# Fitting a nanobody to the helical face of FliT

A leucine sits in the middle of a helical face of the flagellar protein FliT from Xanthomonadaceae, with other leucines beside it, arginines toward the edges and a short loop at one end. This face is the target for a series of nanobody (VHH) variants.

The target sequence, which may be one domain of the protein: MSDAGQPALEAQLSALGSAVEAGELAEAAERMAEYDASLRRYIERTAPDTPVDGLRALLRMQNEVLLQMRGKQQAIGEALRQAYRQGNASRAYTSAETTP

The starting nanobody: QVQLVESGGGLVQAGGSLRLSCAASGLIDSIYVMAWFRRAPGKEREFVAAIEWSGGSTYYADSVKGRFTISRDHAKNTVSLQMNSLRPEDTAVYYCAATNWYLGRLIDNPQLYDFWGQGTRVTVSA

Co-folded model of the target and the binder:
């Protein structure tokens, strides 16, 4: 079984994006780690002949997903602050975070 | 979403030293690599140096090894380029660049960097 090329990386990014949209931030973190490892193997396997236009497309997709993830983290933080101000002890707290 | 501002350029005599700085702001949490490129008059952009933000691994063009040192400051979100033993052929506009992802051996390819500063001029007189 061979490692997949760019279409497989795009599929991994799509799955990550779906997890982020669903608010499944722990799953999103795991999928991000999987994508990062897959991207590193792809570049190591294909460099220096790696298709540059394809990598730029992946970069755009990755940046869009990162922006979505940041937006979800901000929304969760705001909801937690609102719940605290209303005296509702929140079981919605999670420790999921995105780091570069 | 990431803004890069270079500073520290100027006029210096051959054999002298100069320190460039690049301050990053905006959505900088995901920056993976920061790099310096340069463009001499009439030439294409040339890779100078890069540093991985988290692990601190450094990369240099052969033409500057031993003379230039790239470093980072996490507290200030800056990258610096210490340039020693300057030569007239180092005269160029120096650009700071950044990308959010792993590049491996492609780290010297300017087409893979998404964020760029406006550049700072370095002139080395004979």
């Amino acid at each position: 079984m061979s490692d997949a090329g760019q279409p497989a990386l795009e599929a991994q990014l799509s799955a990550l994006g779906s997890a982020v949209e669903a608010g499944e931030l722990a799953e999103a973190a795991e999928r991000m780690a999987e994508y990062d490892a897959s991207l590193r193997r792809y570049i190591e396997r294909t460099a220096p002949d790696t298709p540059v236009d394809g990598l730029r497309a992946l970069l755009r997709m990755q940046n869009e997903v990162l922006l979505q993830m940041r937006g979800k983290q901000q929304a969760i933080g705001e909801a937690l602050r609102q719940a605290y101000r209303q005296g509702n002890a929140s079981r919605a707290y999670t420790s999921a975070e995105t780091t570069p | 979403q990431v803004q890069l501002v270079e500073s520290g350029g100027g006029l210096v005599q051959a054999g002298g030293s100069l320190r460039l700085s690049c301050a990053a702001s905006g959505l900088i949490d995901s920056i993976y690599v920061m790099a310096w490129f340069r463009r001499a008059p009439g030439k294409e952009r040339e890779f100078v140096a890069a540093i991985e933000w988290s692990g601190g691994s450094t990369y240099y063009a052969d033409s500057v090894k031993g003379r230039f040192t790239i470093s980072r400051d996490h507290a200030k979100n800056t990258v610096s380029l210490q340039m020693n033993s300057l030569r007239p052929e180092d005269t160029a506009v120096y650009y700071c660049a950044a990308t959010n992802w792993y590049l491996g051996r492609l780290i010297d390819n300017p087409q893979l960097y998404d964020f760029w500063g406006q550049g700072t001029r370095v002139t080395v007189s004979a």

All structures and binding changes here are computed, not measured, and reflect how a structure prediction model rates each variant's interface. Residues are numbered sequentially along each chain, without an antibody numbering scheme.

That central leucine is the target's Leu59. At the start, the nanobody's third binding loop, CDR3, covers it and extends to the target loop at Ala47 and Thr50, while CDR1 meets the target's Arg40 and Arg70. Each step makes one or more substitutions in the parent, the best nanobody so far, and is compared with it.

## The leucine patch and its border

What does W101G do in CDR3? The predicted effect is positive, and the variant becomes the parent. Trp101 lay against the target's Leu39, Leu55, Leu58 and Leu59, whereas glycine only grazes Leu59 and Gln62. Giving up hydrophobic contact is usually costly, but the backbone of the binder's Asn100 gains a hydrogen bond to Gln62, so the loop may settle better without the bulky indole.

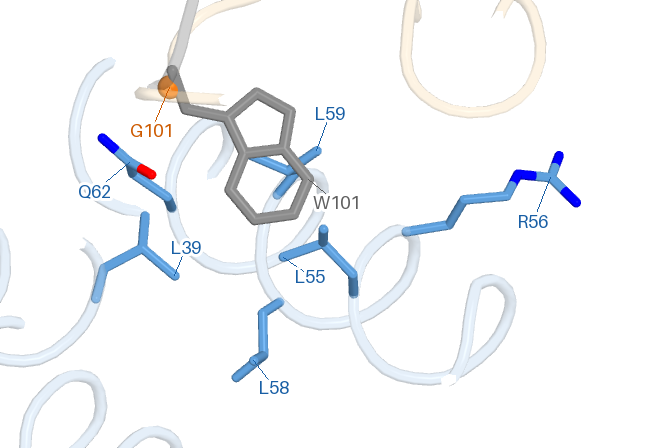
W101G, with the old side chain in gray, the new residue in orange, and target residues including Leu39, Leu55, Leu59 and Gln62 in blue. Each close-up shows one of several predicted models, with close polar atoms joined by dashes; the text goes by what most predictions agree on, which may be fewer bonds.

How does Y102T fare next door? It is predicted to weaken binding. Tyr102 rested on the target's Arg40 and Ile43 and hydrogen-bonded to Glu44. Threonine touches Leu39 and bonds to Arg40, while the binder's Tyr32 shifts its hydrogen bond from Arg40 to Asp36. The short side chain apparently cannot replace the ring's reach along this helix.

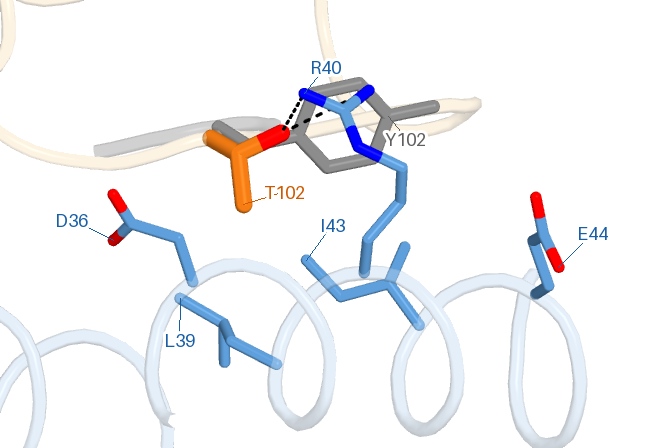
Y102T beside the target's Leu39, Arg40, Ile43 and Glu44.

## The CDR1 edge

Does L27F make a difference in CDR1? Predicted binding stays about the same, and the parent is kept. Leu27 contacts the target's Leu67 and Arg70, and phenylalanine extends that contact to Leu66 with no evident benefit.

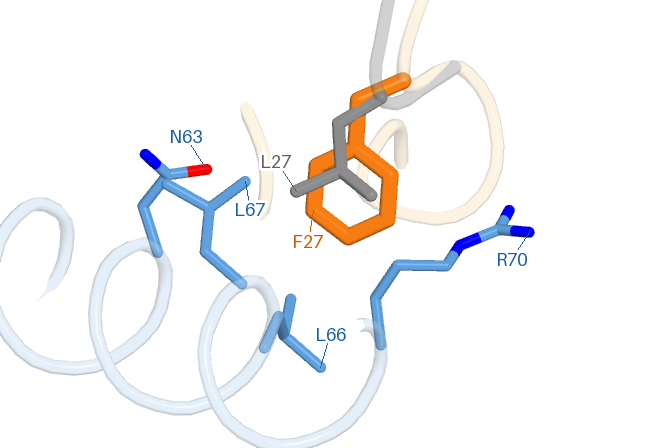
L27F near the target's Leu66, Leu67 and Arg70.

What about L27Y? The predicted effect is again neutral, so Leu27 stays. Tyrosine covers the same target residues as phenylalanine and adds a hydrogen bond to the backbone of Leu66. This edge seems to accept aliphatic and aromatic side chains alike.

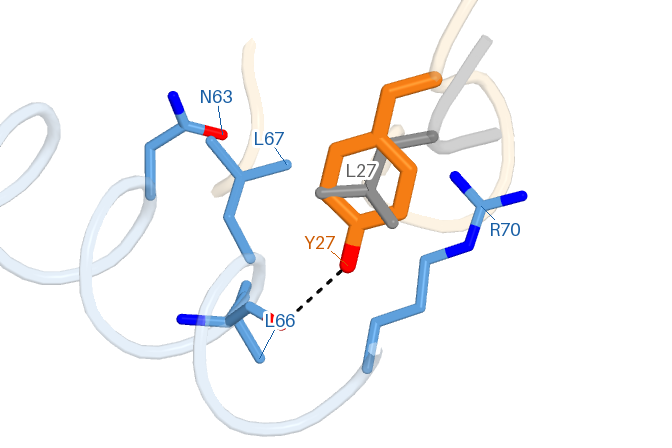
L27Y with the target's Asn63, Leu66, Leu67 and Arg70.

## Around the target's loop

What follows from Y102L+L106F+Q111E, all in CDR3? A large predicted loss. In the parent, Tyr102 meets the helix carrying the target's Arg40, Leu106 nestles against Ala47, Pro48 and Thr50, and Gln111 contacts Val52 and Arg56. The variant cannot be placed reliably on FliT, so its contacts offer no explanation and no single substitution can be blamed.

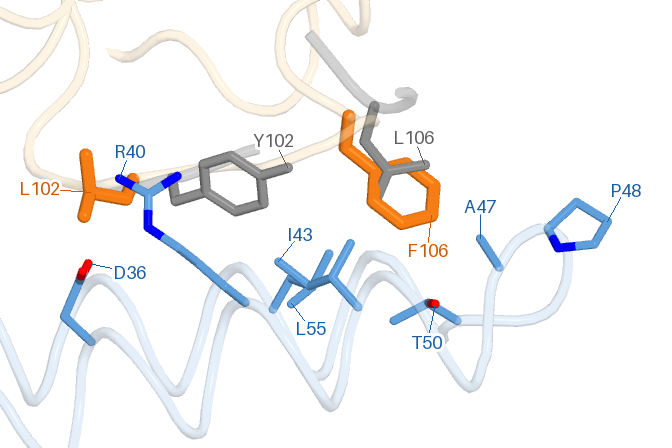
Y102L and L106F with target residues including Arg40, Ile43, Ala47 and Pro48.

How does R105K, which keeps the positive charge, compare with the parent? The two are about level in predicted binding, and Arg105 is retained. The arginine leans on the target's Ala47 and hydrogen-bonds to its backbone, while lysine hardly reaches it. That bond therefore appears to contribute little.

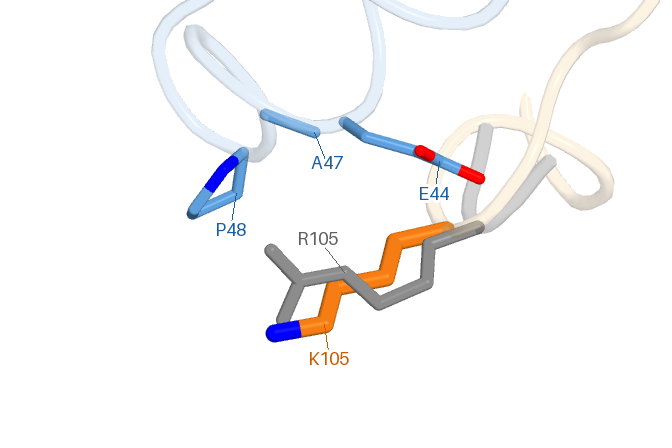
R105K next to the target's Glu44, Ala47 and Pro48.

## Across the helical face

What happens with Y32K+G101F+D114W, spanning CDR1 and CDR3? The combination is predicted to strengthen binding and becomes the parent. Lys32 trades the tyrosine's hydrogen bond to the target's Arg40 for a salt bridge with Asp36. Phe101 covers Leu39, Leu55, Leu58 and Leu59, and Trp114 lies on Leu59 and Arg60, which Asp114 only brushed.

Some contacts go, including the hydrogen bonds from the binder's Asn100 to Gln62 and from its Tyr102 to Glu44. Added hydrophobic burial and the new charge pair may outweigh these, but the substitutions arrive together and the credit cannot be divided.

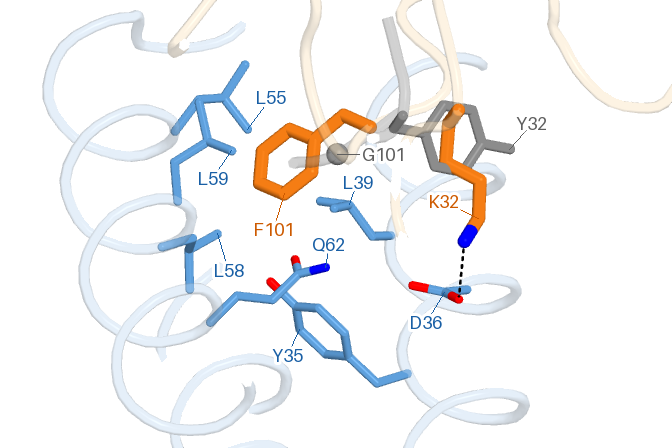
G101F and Y32K with the target's Asp36, Leu39, Leu55, Leu58 and Leu59.

Does F101L change the picture? Predicted binding hardly moves, and Phe101 is kept. Of the target leucines under the ring, Leu101 holds on to just Leu59, and the binder's Arg105 loses touch with Pro48. Together with the glycine result, this suggests that broad coverage of the patch from position 101 is not essential.

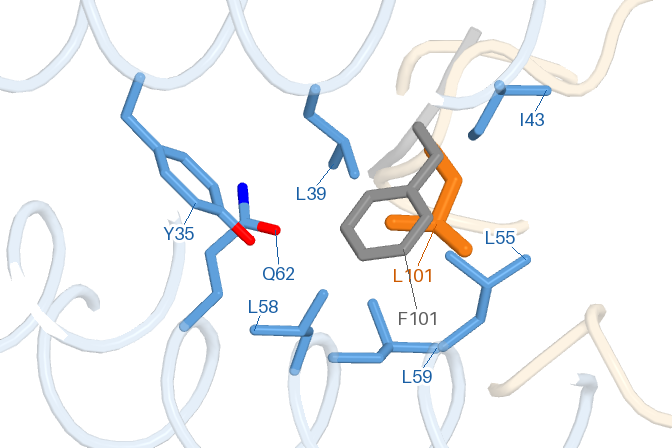
F101L facing the target's Leu39, Leu55, Leu58 and Leu59.

What is the effect of L106K? The variant is predicted to bind far worse. Leu106 occupies a largely nonpolar corner formed by the target's Ile43, Ala47 and Pro48, and with lysine there the model finds no dependable arrangement of the complex. A plausible reason is the cost of taking a charged group out of water with no partner to receive it.

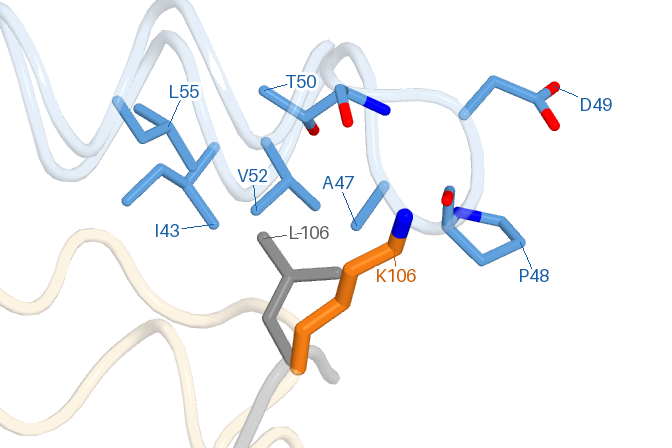
L106K, laid onto the parent's pose, near the target's Ile43, Ala47, Pro48 and Thr50.

Where does F101K+L106I+W114S lead? Its predicted effect is strongly negative. In the parent these positions cover the target's leucine patch, the loop corner and the Leu59 and Arg60 pair, respectively. The variant's placement is too uncertain to read contacts from. A charge among leucines, a differently branched side chain at 106 and a small polar one at 114 could each contribute.

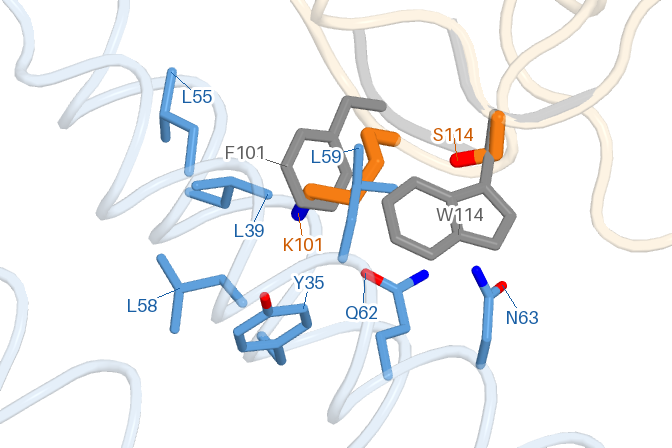
F101K and W114S, superimposed on the parent's pose, with the target's Leu39, Leu55, Leu59 and Asn63.

How does S30L in CDR1 turn out? It brings a predicted loss. Serine and leucine both contact the target's Leu66, so the larger side chain finds no new partner. Nearby, the binder's Asp29 gains a salt bridge to Arg70, but its Leu27 leaves Arg70 and its Lys32 loses the bridge to Asp36. CDR1 may be pushed into a poorer fit, though these mixed changes do not settle the cause.

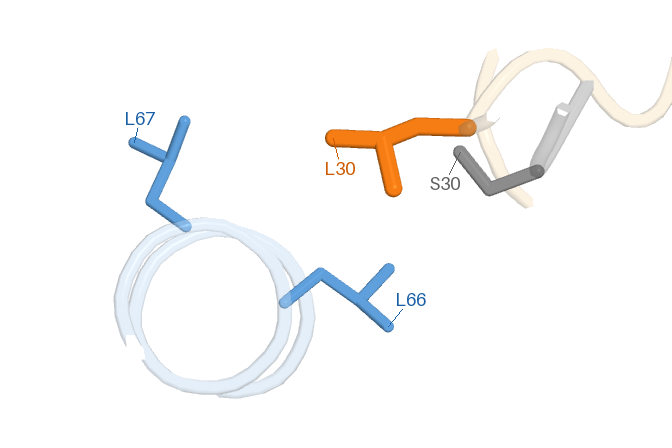
S30L beside the target's Leu66 and Leu67.

What comes of E52R+F101H+L112Y, in CDR2 and CDR3? It is predicted to weaken binding greatly, and no trustworthy pose emerges. The parent's Glu52 forms a salt bridge with the target's Arg40, its Phe101 covers the leucines, and its Leu112 sits against Val52 and Leu55. Arginine at 52 could repel Arg40, and the other substitutions bring polar groups to oily surfaces, but their effects cannot be separated.

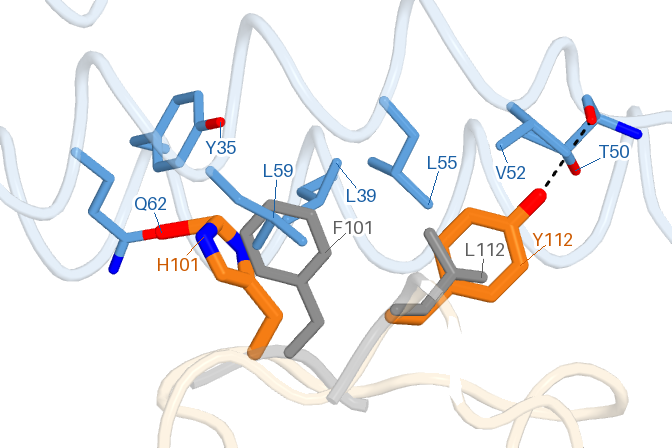
F101H and L112Y with the target's Leu39, Val52, Leu55 and Leu59.

## CDR3 between Asn63 and the target's loop

Does W114Q shift the balance? There is no appreciable predicted change, and the parent stands. Glutamine keeps the tryptophan's contact with the target's Leu59, gives up Arg60 and hydrogen-bonds to Asn63. Either that bond offsets the lost surface, or the large ring adds little to begin with.

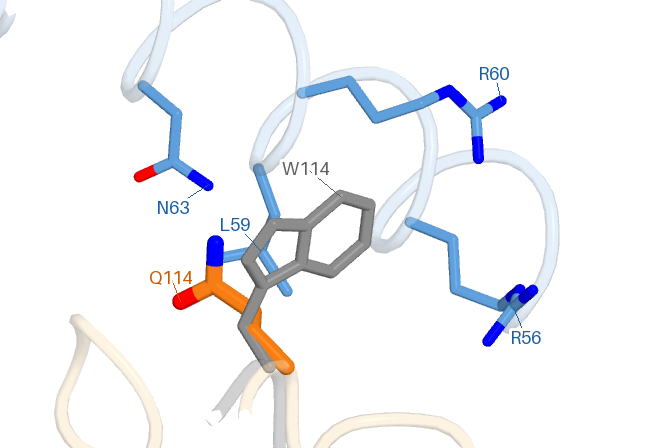
W114Q near the target's Leu59, Arg60 and Asn63.

And F115Y, one position along? It is predicted to bind about as well as the parent and is not carried forward. Phe115 only skims the target's Asn63, while tyrosine forms a hydrogen bond with it. Such a bond may simply replace one that each group already makes with water.

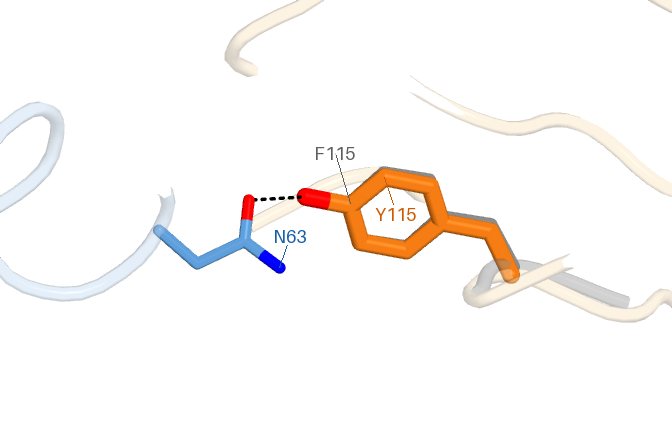
F115Y and the target's Asn63.

What does Y102A do? The predicted effect is negative. In this parent Tyr102 lies against the target's Arg40, and alanine makes only glancing contact with Arg40 and Ile43. The binder's Asn100 regains its bond to Gln62, yet the variant still falls behind. Since this parent already lacks the tyrosine's bond to Glu44, the ring itself probably matters, which fits the threonine result too.

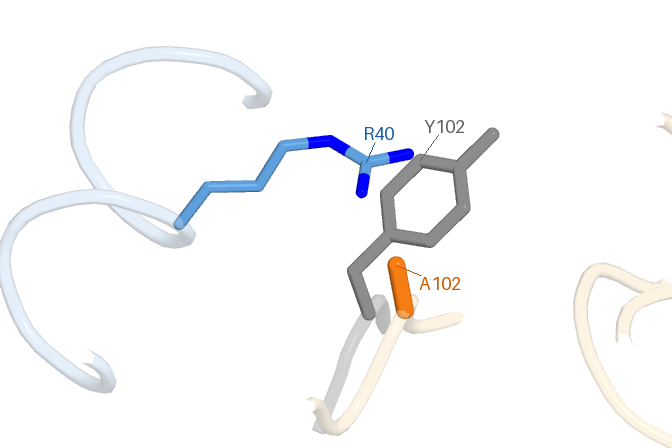
Y102A beside the target's Arg40.

How does T99L+L106Y+Q111E compare? It is predicted to bind worse. Leu99 settles on the target's Leu59, which threonine scarcely met. Tyr106 keeps the leucine's partners, adds Thr50 and Leu55, and hydrogen-bonds to the target loop. Glu111, however, largely lets go of Val52 and loses the backbone hydrogen bond that Gln111 made with Arg56. The richer contacts do not explain the loss, and none of the substitutions is tested alone.

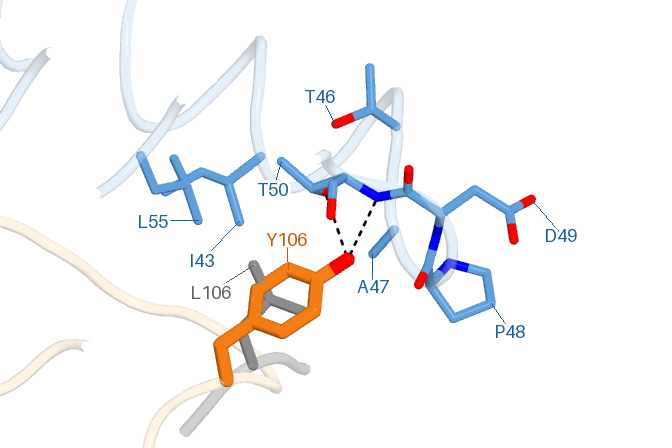
L106Y among the target's Ile43, Ala47, Pro48, Thr50 and Leu55.

What happens with W114L? It gives a large predicted gain and becomes the parent. Leucine touches the same target residues as tryptophan, Leu59 and Arg60, but its neighbors rearrange. The binder's Asn100 exchanges its hydrogen bond to Asn63 for backbone-mediated bonds with Leu59 and Gln62, its Phe101 moves from Leu55 toward Asp36, and its Lys32 loses the salt bridge.

Glutamine is also smaller than tryptophan and made no difference, so size alone is an unlikely explanation. A side chain that is both compact and nonpolar may suit Leu59 and the aliphatic stem of Arg60 while letting CDR3 sit more snugly.

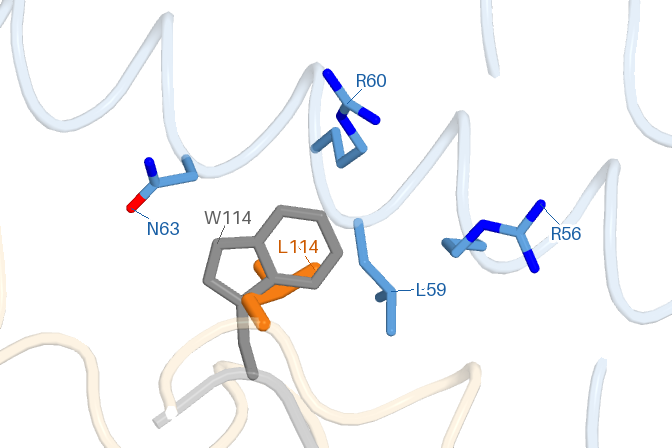
W114L with the target's Arg56, Leu59, Arg60 and Asn63.

What does L106F do on its own? It is predicted to weaken binding, so Leu106 stays. Phenylalanine keeps the target's Ala47 and Thr50 but swaps Pro48 for Ile43. The binder's Asn100 loses its bond to Gln62 and its Asn109 leaves Val52, although Leu27 and Phe101 gain contacts. The ring may be too bulky for this corner, displacing the rest of CDR3.

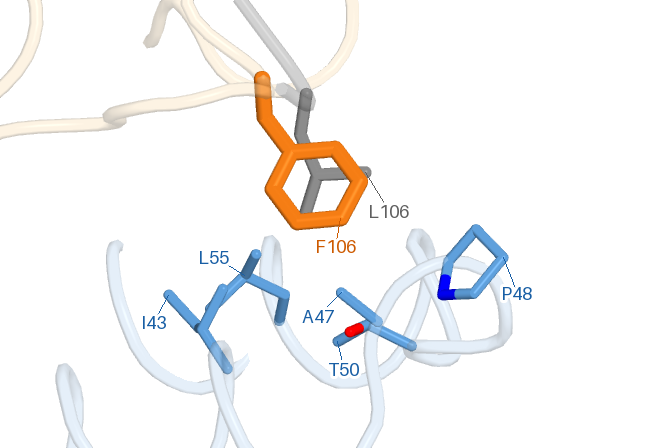
L106F near the target's Ile43, Ala47, Pro48 and Thr50.

## What this face of FliT wants

The best design of the series comes from the W114L step and differs from the start by Y32K+W101F+D114L. It is predicted to bind far better than the starting nanobody, with moderate confidence in the modelled interface.

Its sequence: QVQLVESGGGLVQAGGSLRLSCAASGLIDSIKVMAWFRRAPGKEREFVAAIEWSGGSTYYADSVKGRFTISRDHAKNTVSLQMNSLRPEDTAVYYCAATNFYLGRLIDNPQLYLFWGQGTRVTVSA

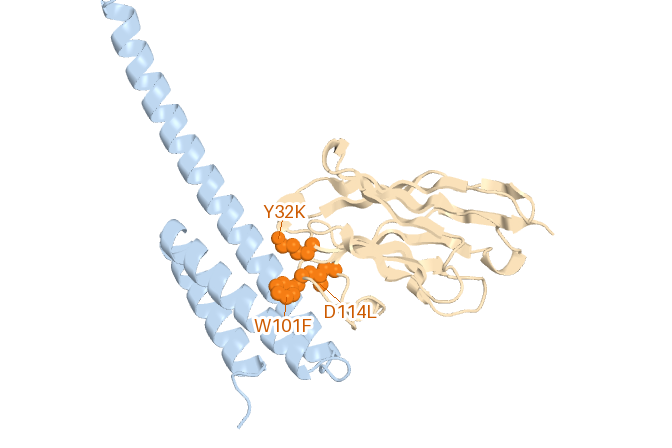
The whole final complex, with FliT in pale blue, the nanobody in pale orange and the side chains that differ from the start as orange spheres.

The predictions favor an interface carried by CDR3, with medium-sized nonpolar side chains in key places. The clearest preferences are leucine at binder position 114, over the target's Leu59 and Arg60, and leucine at 106, against the loop of Ala47, Pro48 and Thr50. Between them, the binder's Gln111 and Leu112 cover the area around Val52, though neither is varied alone. Tyrosine is favored over small residues at 102, even if it is not among the final model's main contacts.

Position 101 is more permissive. Its phenylalanine ends up against the target's Asp36, Leu39, Arg40 and Ile43, but leucine does about as well in an earlier parent, and tryptophan does worse than glycine. Binder positions 27, 105 and 115 tolerate the substitutions tried, with little predicted reward for a hydrogen bond.

The predictions argue against lysine or phenylalanine at 106 and leucine at 30. Less certainly, because the evidence comes from combinations, they disfavor lysine or histidine at 101, glutamate at 111 and a positive charge at binder position 52, opposite the target's Arg40. Overall, they favor a close nonpolar fit over the largest side chain a position can hold.